This site asks a binder to cover exposed hydrophobic side chains while satisfying the acidic groups and open backbone beside them, all on a short helix and its neighbouring loops. The target is a (2Fe-2S) ferredoxin domain-containing protein from Streptomycetaceae, and the binder is a nanobody. All structures and binding outcomes here are computed rather than measured, so they may be mistaken.

Target sequence: MARSSRASKATRTAKGAEAAGRDGAPRCTVTVCRGCCCGTPKIPGLDHAAQLTGLRASLAGVATVRPVGCLDACDHANVIVIQPSAQGRRAGGRPVWLGLVNDPQAAQDITDWVAAGGPGLAETPEILDLYTFAPSRRIRESLAREAGDT

Starting nanobody: QVQLQESGGGLVQAGGSLRLSCAASGRTDDLYGMGWFRQAPGKEREFVAAILLKKGYTKYVDSVKGRFTISRDNSKNTVYLEMNSLKPEDTAVYYCGADPRRPTGGIDEDEFDYWGQGTQVTVSS

A model of the two together, with the target as the first chain:
């Protein structure tokens, strides 16, 4: 059941959102959409710069925080994607897409989860289920493109 | 199978209040979350609020924060939406939805398997 790791390694250039987890990453990556709608005045009532600064501070030494350009997911803005560590991916963890992340408390819930290991290594806290969405293929492909533009 | 019945809609003046109820019956043991969506004429259905039934965590769309409160009474398998400081733009048919499993898109209407018939809320100026 978990014996296909060699095939997964051989196909790491294959298409799909799983490639966005960065091969060999020792920690989770918290990818923060910025562009089009995310991080702009189109999403009112949130200090977007403070959101990013707060995530960087709370995740220092715990995860990589990576702002990227528009992910073509404006209906869900603001979007944050929690990408598994290499260990998490080997344990079956998949990227978790969070939308409407426009509450200050969400950053703490993300931090606590990622500190416990994130996707594949720690169960997603129930409160974050209220933020999850299923990205379309186009949205997943936007992440792969933006992740390559590090 | 789960059946959902909304009630409590009606006509109210701007600034007024209404309380919507959504009673669930049938195989409710497996429900994970319940929520409210609304649809104004000519618009797509939009998320309003949701609650996770076990621990009571809540989420609201930004436009209703501070005005609407979602709550639950698990002994009655009922979820409420208390709507205060109502505005004409809150006019819509309000739908209750229920999700029987841990969702992968908890704010997406496609993740709710069960729906009520809807209740009309009309806010006059």
């Amino acid at each position: 059941m978990a014996r296909s790791s060699r095939a997964s390694k051989a196909t790491r250039t294959a298409k799909g959102a799983e490639a966005a987890g960065r091969d060999g990453a020792p920690r989770c990556t918290v990818t923060v959409c910025r562009g089009c709608c995310c991080g702009t005045p189109k999403i009112p009532g949130l200090d977007h710069a403070a959101q990013l600064t707060g995530l960087r501070a709370s995740l220092a030494g715990v995860a990589t925080v990576r702002p990227v350009g528009c992910l073509d997911a404006c209906d869900h803005a603001n979007v944050i994607v929690i990408q598994p560590s290499a260990q998490g991916r080997r344990a079956g963890g998949r990227p978790v897409w969070l939308g409407l992340v426009n509450d200050p408390q969400a950053a703490q819930d993300i931090t606590d989860w990622v500190a416990a290991g994130g996707p594949g290594l720690a169960e997603t806290p129930e409160i974050l289920d209220l933020y999850t969405f299923a990205p379309s293929r186009r949205i997943r492909e936007s992440l792969a493109r933006e992740a390559g533009d590090t | 199978q789960v059946q959902l019945q909304e009630s409590g809609g009606g006509l109210v003046q701007a600034g007024g209040s209404l309380r919507l109820s959504c009673a669930a019956s049938g195989r409710t043991d497996d429900l994970y979350g319940m929520g409210w969506f609304r649809q104004a004429p000519g618009k797509e259905r939009e998320f309003v609020a949701a609650i996770l039934l076990k621990k009571g965590y809540t989420k609201y769309v930004d436009s209703v924060k501070g005005r609407f409160t979602i709550s639950r009474d698990n002994s009655k398998n009922t979820v409420y939406l208390e709507m205060n400081s109502l505005k004409p733009e809150d006019t819509a048919v309000y739908y209750c939805g229920a999700d029987p499993r841990r969702p992968t898109g908890g704010i997406d209407e496609d993740e709710f398997d069960y729906w009520g018939q809807g209740t009309q809320v009309t806010v006059s100026s």

Numbering is sequential along each chain, not by an antibody scheme, and residues belong to the binder unless marked as the target's. Each round modifies the running best, initially this starting design.

Round 1 makes Y32->L + G105->S + D108->P. Y32 in CDR1 hydrogen-bonds to target D129. In CDR3, G105 grazes target T132, F133 and A134, while D108 rests on target F133 and bonds to the backbone of target A134. The variant underperforms badly in silico and is dropped. No reliable pose emerges, but neither leucine nor proline can supply the original side-chain hydrogen bonds, a plausible cost.

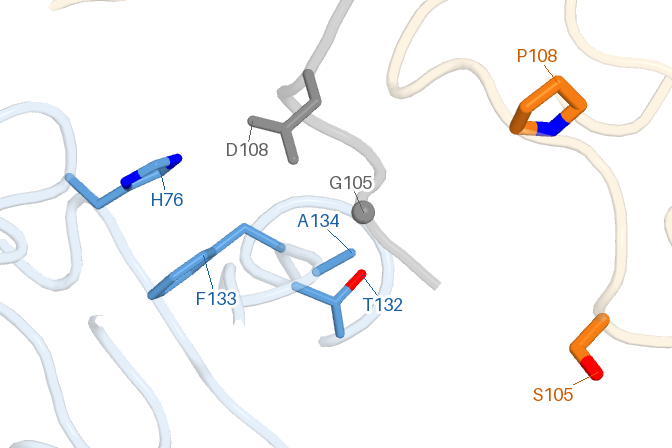
G105->S + D108->P overlaid on the earlier pose near target T132, F133 and A134, with old side chains gray, new ones orange and target residues blue. Dashes in these pictures mark polar contacts in a single prediction; the text counts only contacts that most of the models share.

Round 2 tries K59->R + G105->M + G106->I + I107->V. K59 in CDR2 forms a salt bridge with target D103. Next to G105, G106 pairs with the backbone of target T132, and I107 covers target G99, L100 and L130. In silico this falls far below the running best. Its placement is uncertain; replacing both glycines with bulky residues may keep CDR3 from approaching the target backbone.

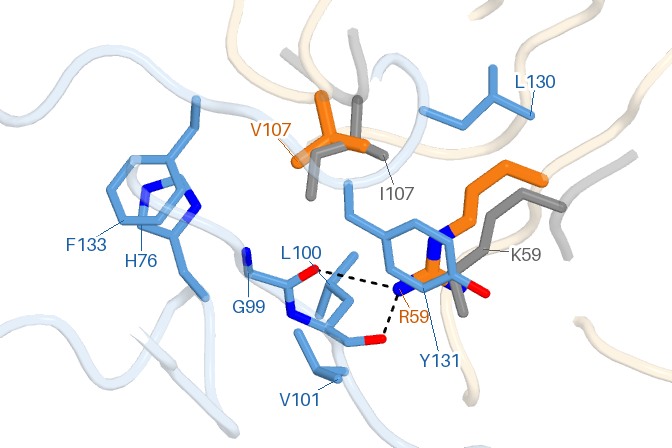
K59->R + I107->V near target G99, L100, L130 and Y131.

Round 3 combines L52->S + Y57->R + G105->W. In CDR2, L52 lies against target E126 and L130, and Y57 against target E126 and I127; G105 makes only light contact. The combination underperforms by a wide margin in silico, with no dependable pose. Lost nonpolar cover over the helix or crowding by tryptophan could be responsible.

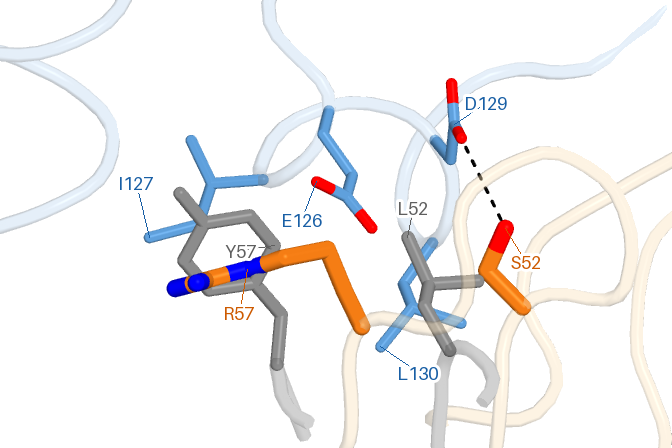
Y57->R + L52->S beside target E126, I127 and L130.

Round 4 introduces Y32->K + L52->Y + Y57->W + T104->Y. The first three original residues meet the target helix, while T104 brushes target T132 and F133. The design heavily underperforms in silico and cannot be placed with confidence. Lysine might complement target D129, but the larger aromatics may not fit.

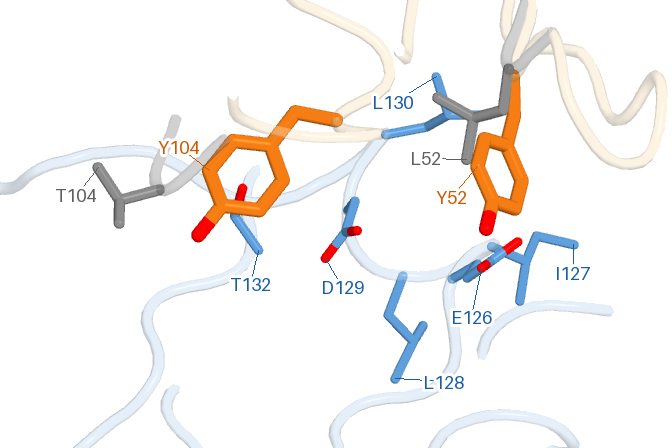
T104->Y + L52->Y overlaid on the earlier pose near target E126, L130 and T132.

Round 5 applies L52->K + Y57->H + D108->N, altering the CDR2 pair on the helix and the aspartate against target F133. It too underperforms severely in silico. Without a trustworthy pose, one tentative reading is that positive charge near target E126 cannot replace leucine's packing against target L130.

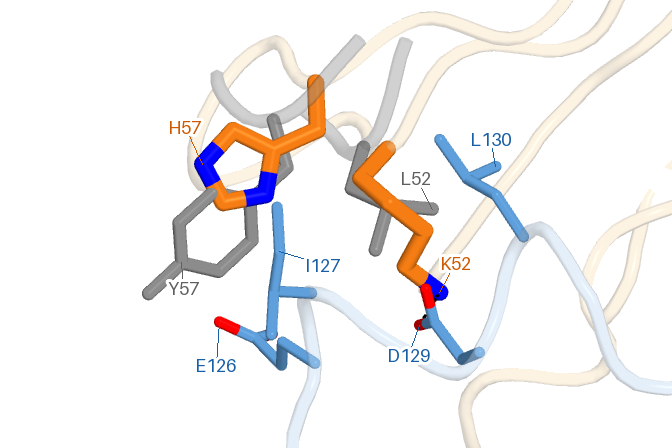
L52->K + Y57->H with target E126, I127 and L130.

Round 6 tests A50->V + Y57->R + T58->A. A50 and T58 sit at the fringe of target L130, and Y57 leans on target E126 and I127. The computed result is far worse, leaving the start as the running best. No clear pose is found; losing the ring or disturbing the shape of CDR2 may contribute.

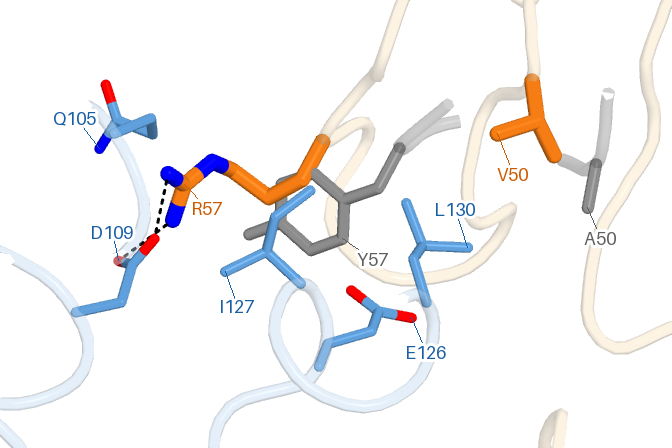
Y57->R + A50->V around target E126, I127 and L130.

Round 7 makes P100->V + T104->P + I107->L in CDR3. P100 has no lasting target contact, T104 is peripheral, and I107 sits on target G99, L100 and L130. The variant outperforms the start in silico and becomes the running best. L107 now meets target H76, G99, L100, Y131, T132 and F133, and pairs backbone to backbone with target T132, while V100 and P104 make little or no contact. Leucine branches farther from the backbone than isoleucine, which may let the loop settle closer, though its effect is not isolated.

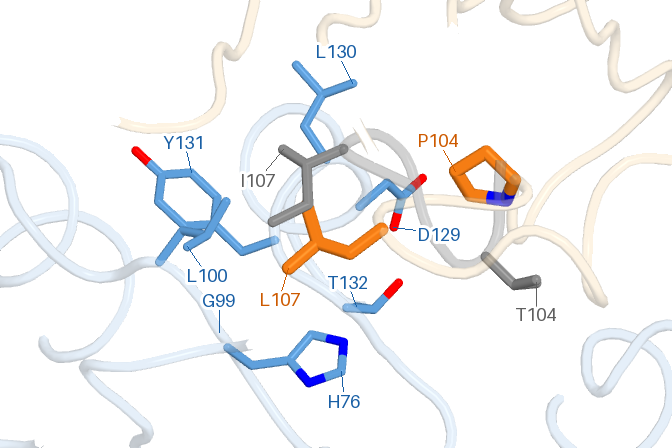
I107->L + T104->P among target H76, L100, Y131 and T132.

Round 8 brings P104->Y + L107->F + D108->S + E111->Q. P104 and E111 only skim the target, whereas L107 and D108 bond to its backbone at T132 and A134. This set underperforms in silico and is not kept. Y104 reaches target L130 and F107 retains much of the packing, but the hydrogen bonds from 107 and 108 disappear. Added aromatic surface apparently does not repay that loss.

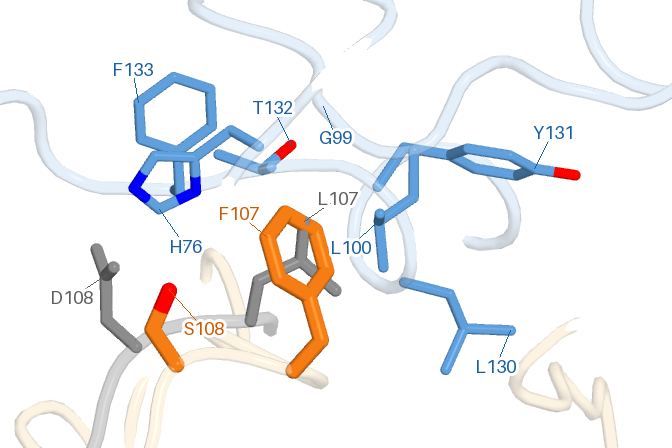
L107->F + D108->S near target H76, L100, T132 and F133.

Round 9 tries D30->N + D99->N + E109->D + E111->F. Of these acids, only E111 reaches the target, glancing off its R6. Outperforming the running best in silico, the variant takes its place. F111 lies against target A134, and the other changed residues stay off the interface. The new packing may help, as may carrying less negative charge toward an acidic site.

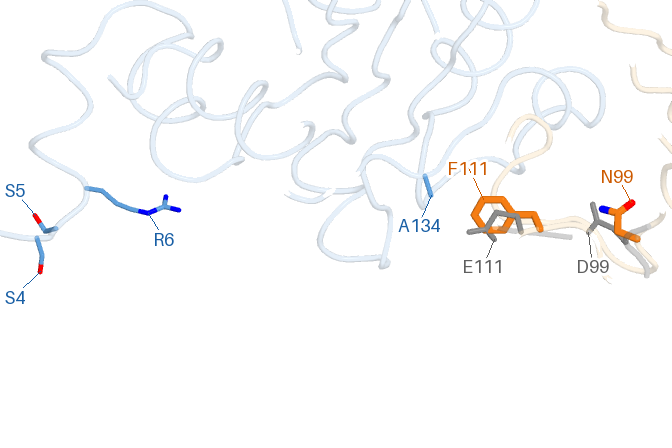
E111->F + D99->N with target R6 and A134.

Round 10 combines L52->Y + G106->W + D108->F + F111->Y. L52 covers the helix, G106 bonds to the backbone of target D129 and T132, and D108 and F111 meet target A134. In silico the design underperforms drastically, and its pose is unresolved. Tryptophan where the backbones meet is a likely obstacle, although every change adds bulk.

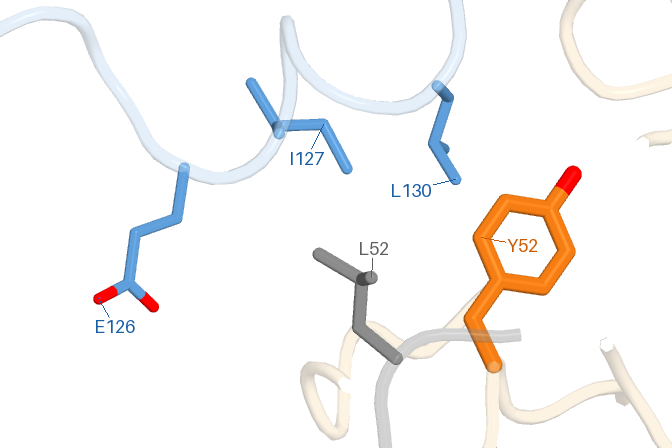
L52->Y beside target E126, I127 and L130.

Round 11 applies Y57->F + R102->P + P104->S + F111->N. R102 forms salt bridges with target E123 and D129 and bonds to the backbone of target T124 and P125. Y57 touches target I127, F111 touches target A134, and P104 is marginal. The variant underperforms greatly in silico. F57 still covers the helix and S104 stays marginal, but P102 merely grazes target D129 and N111 loses contact. Removal of the arginine network is probably the main cost.

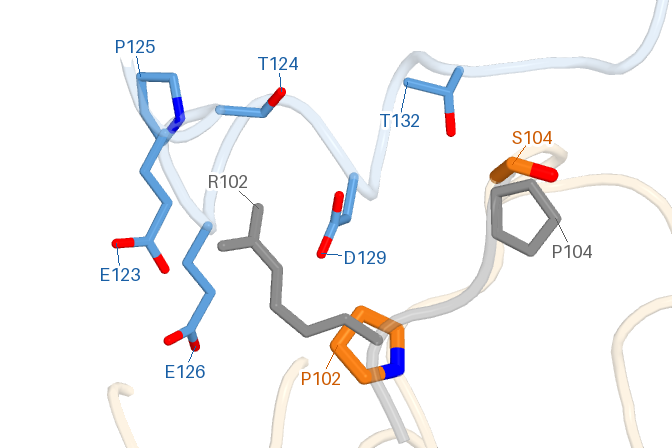
R102->P + P104->S near target E123, T124, P125 and D129.

Round 12 introduces R102->W + P103->S + P104->T + L107->I. R102 holds the target's acids, the prolines make faint contact, and L107 spans target G99, L100, L130 and Y131. A large drop follows in silico. Positions 102 to 104 disengage and I107 no longer covers target L130 or Y131, although D108 gains a hydrogen bond to target H76. Uncharged tryptophan seems a poor substitute for arginine among carboxylates.

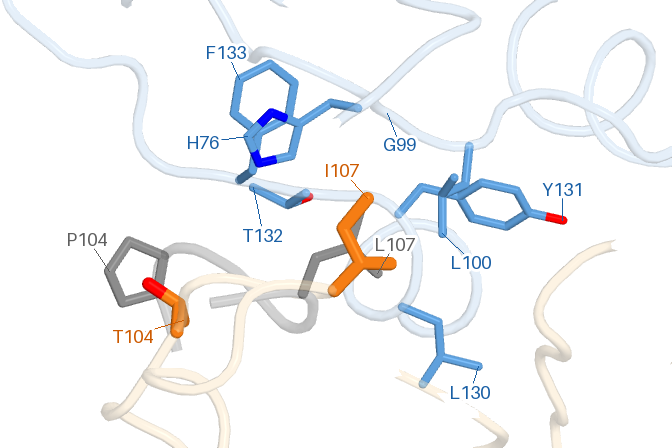
L107->I + P104->T with target H76, L100, L130 and T132.

Round 13 tests Y57->F + G106->A + L107->A + F111->Y. G106 and L107 pair with the backbone of target T132, while Y57 and F111 rest on target I127 and A134 respectively. The design underperforms in silico and is set aside. Both new rings keep contact, but A106 bonds to target L130 instead, A107 packs against only target L100, and R102 loses its bond to target P125. The loop appears to shift, with alanine too small to fill leucine's place.

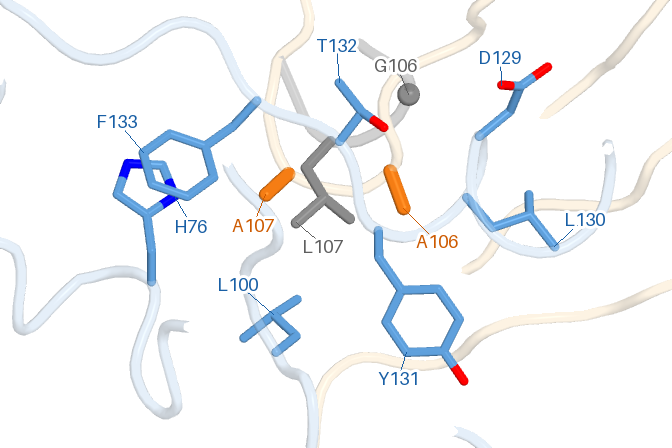
L107->A + G106->A among target L100, L130, Y131 and T132.

Round 14 makes D29->I + G33->N + P104->T. The two CDR1 residues have no persistent target contact, and P104 brushes target T132. This variant outperforms in silico and is carried forward. The changed residues gain no contacts, so they do not directly explain the result. Elsewhere, P103 settles on target D129, and G106 and L107 engage target T132 more fully, suggesting an indirect effect on loop shape.

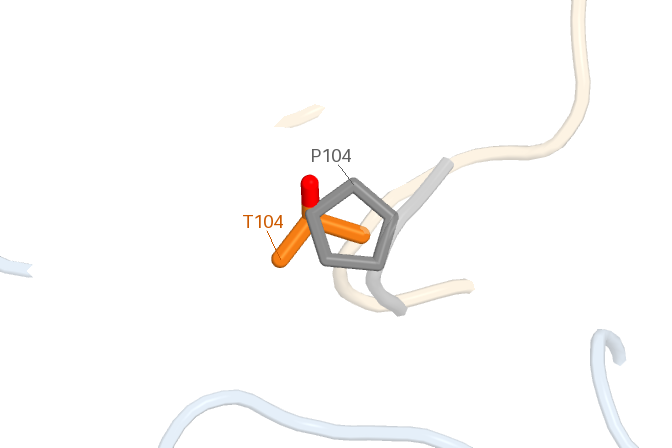
P104->T, with no target residue near enough to draw.

Round 15 tries R102->Y + D108->Y + F111->V, replacing the partner of target E123 and D129 and the residues against target F133 and A134. It underperforms the running best sharply in silico. No convincing pose results, but tyrosine cannot form arginine's salt bridges, which likely matters.

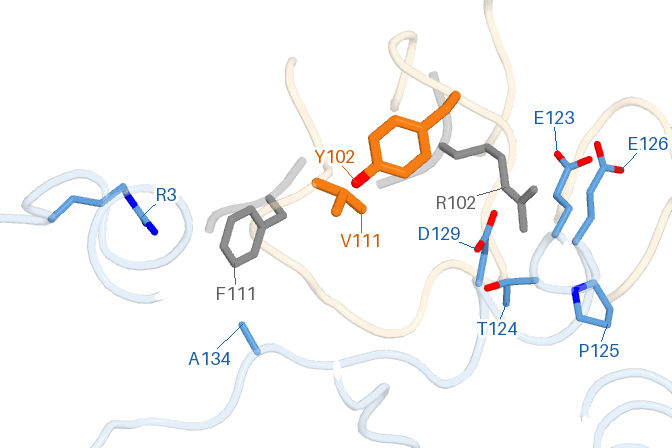
R102->Y + F111->V overlaid on the earlier pose near target E123, D129 and A134.

Round 16 combines I51->H + L52->V + G105->Y. L52 presses on target E126 and L130, while I51 lightly touches target L130 and G105 skims target T132 and F133. The variant underperforms by a long way in silico and has no settled pose. Valine may fit the helix poorly, and tyrosine may disrupt a turn that needs glycine.

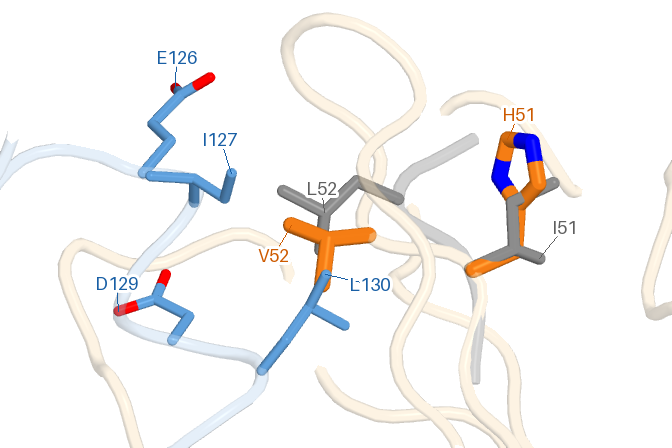
L52->V + I51->H beside target E126, I127 and L130.

The best design overall comes from round 14 and far outperforms the start in silico. It carries D29->I + D30->N + G33->N + D99->N + P100->V + I107->L + E109->D + E111->F, with position 104 back at threonine, and its interface is confidently predicted.

Final sequence: QVQLQESGGGLVQAGGSLRLSCAASGRTINLYNMGWFRQAPGKEREFVAAILLKKGYTKYVDSVKGRFTISRDNSKNTVYLEMNSLKPEDTAVYYCGANVRRPTGGLDDDFFDYWGQGTQVTVSS

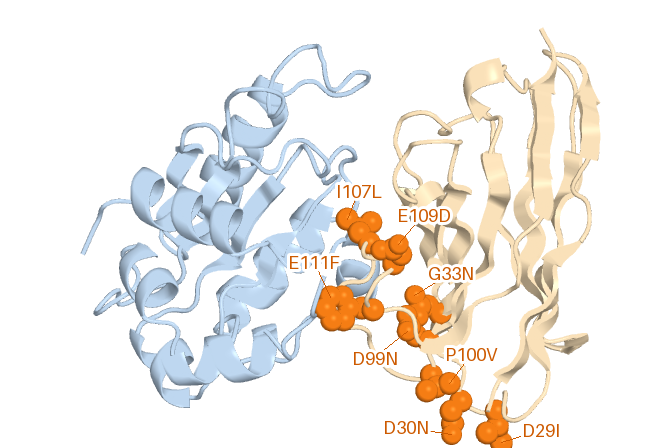
The whole final complex, with the target pale blue, the binder pale orange and side chains that differ from the start as orange spheres.

Because the changes come in groups, preferences at single positions remain inferences. For the acidic rim, the predictions favor arginine at 102 against target E123 and D129, a hydrogen-bonding Y32 at target D129, K55 at target E126, and K59 and K65 at target D103, with D62 bonding to target N102. For the hydrophobic patch of target L100, I127, L130 and Y131, they favor leucines at 52 and 107 and aromatic rings at 47 and 57. Along target T132 to A134, they favor glycines at 105 and 106, backbone pairing from 106 and 107, aspartate at 108 and phenylalanine at 111.

The predictions disfavor bulk in the glycine pair, replacing L52 or R102, and trading backbone hydrogen bonds for larger rings. The gains in predicted binding come from designs that preserve this core while refining CDR3 packing or shedding acidic residues that have no firm partner on the target.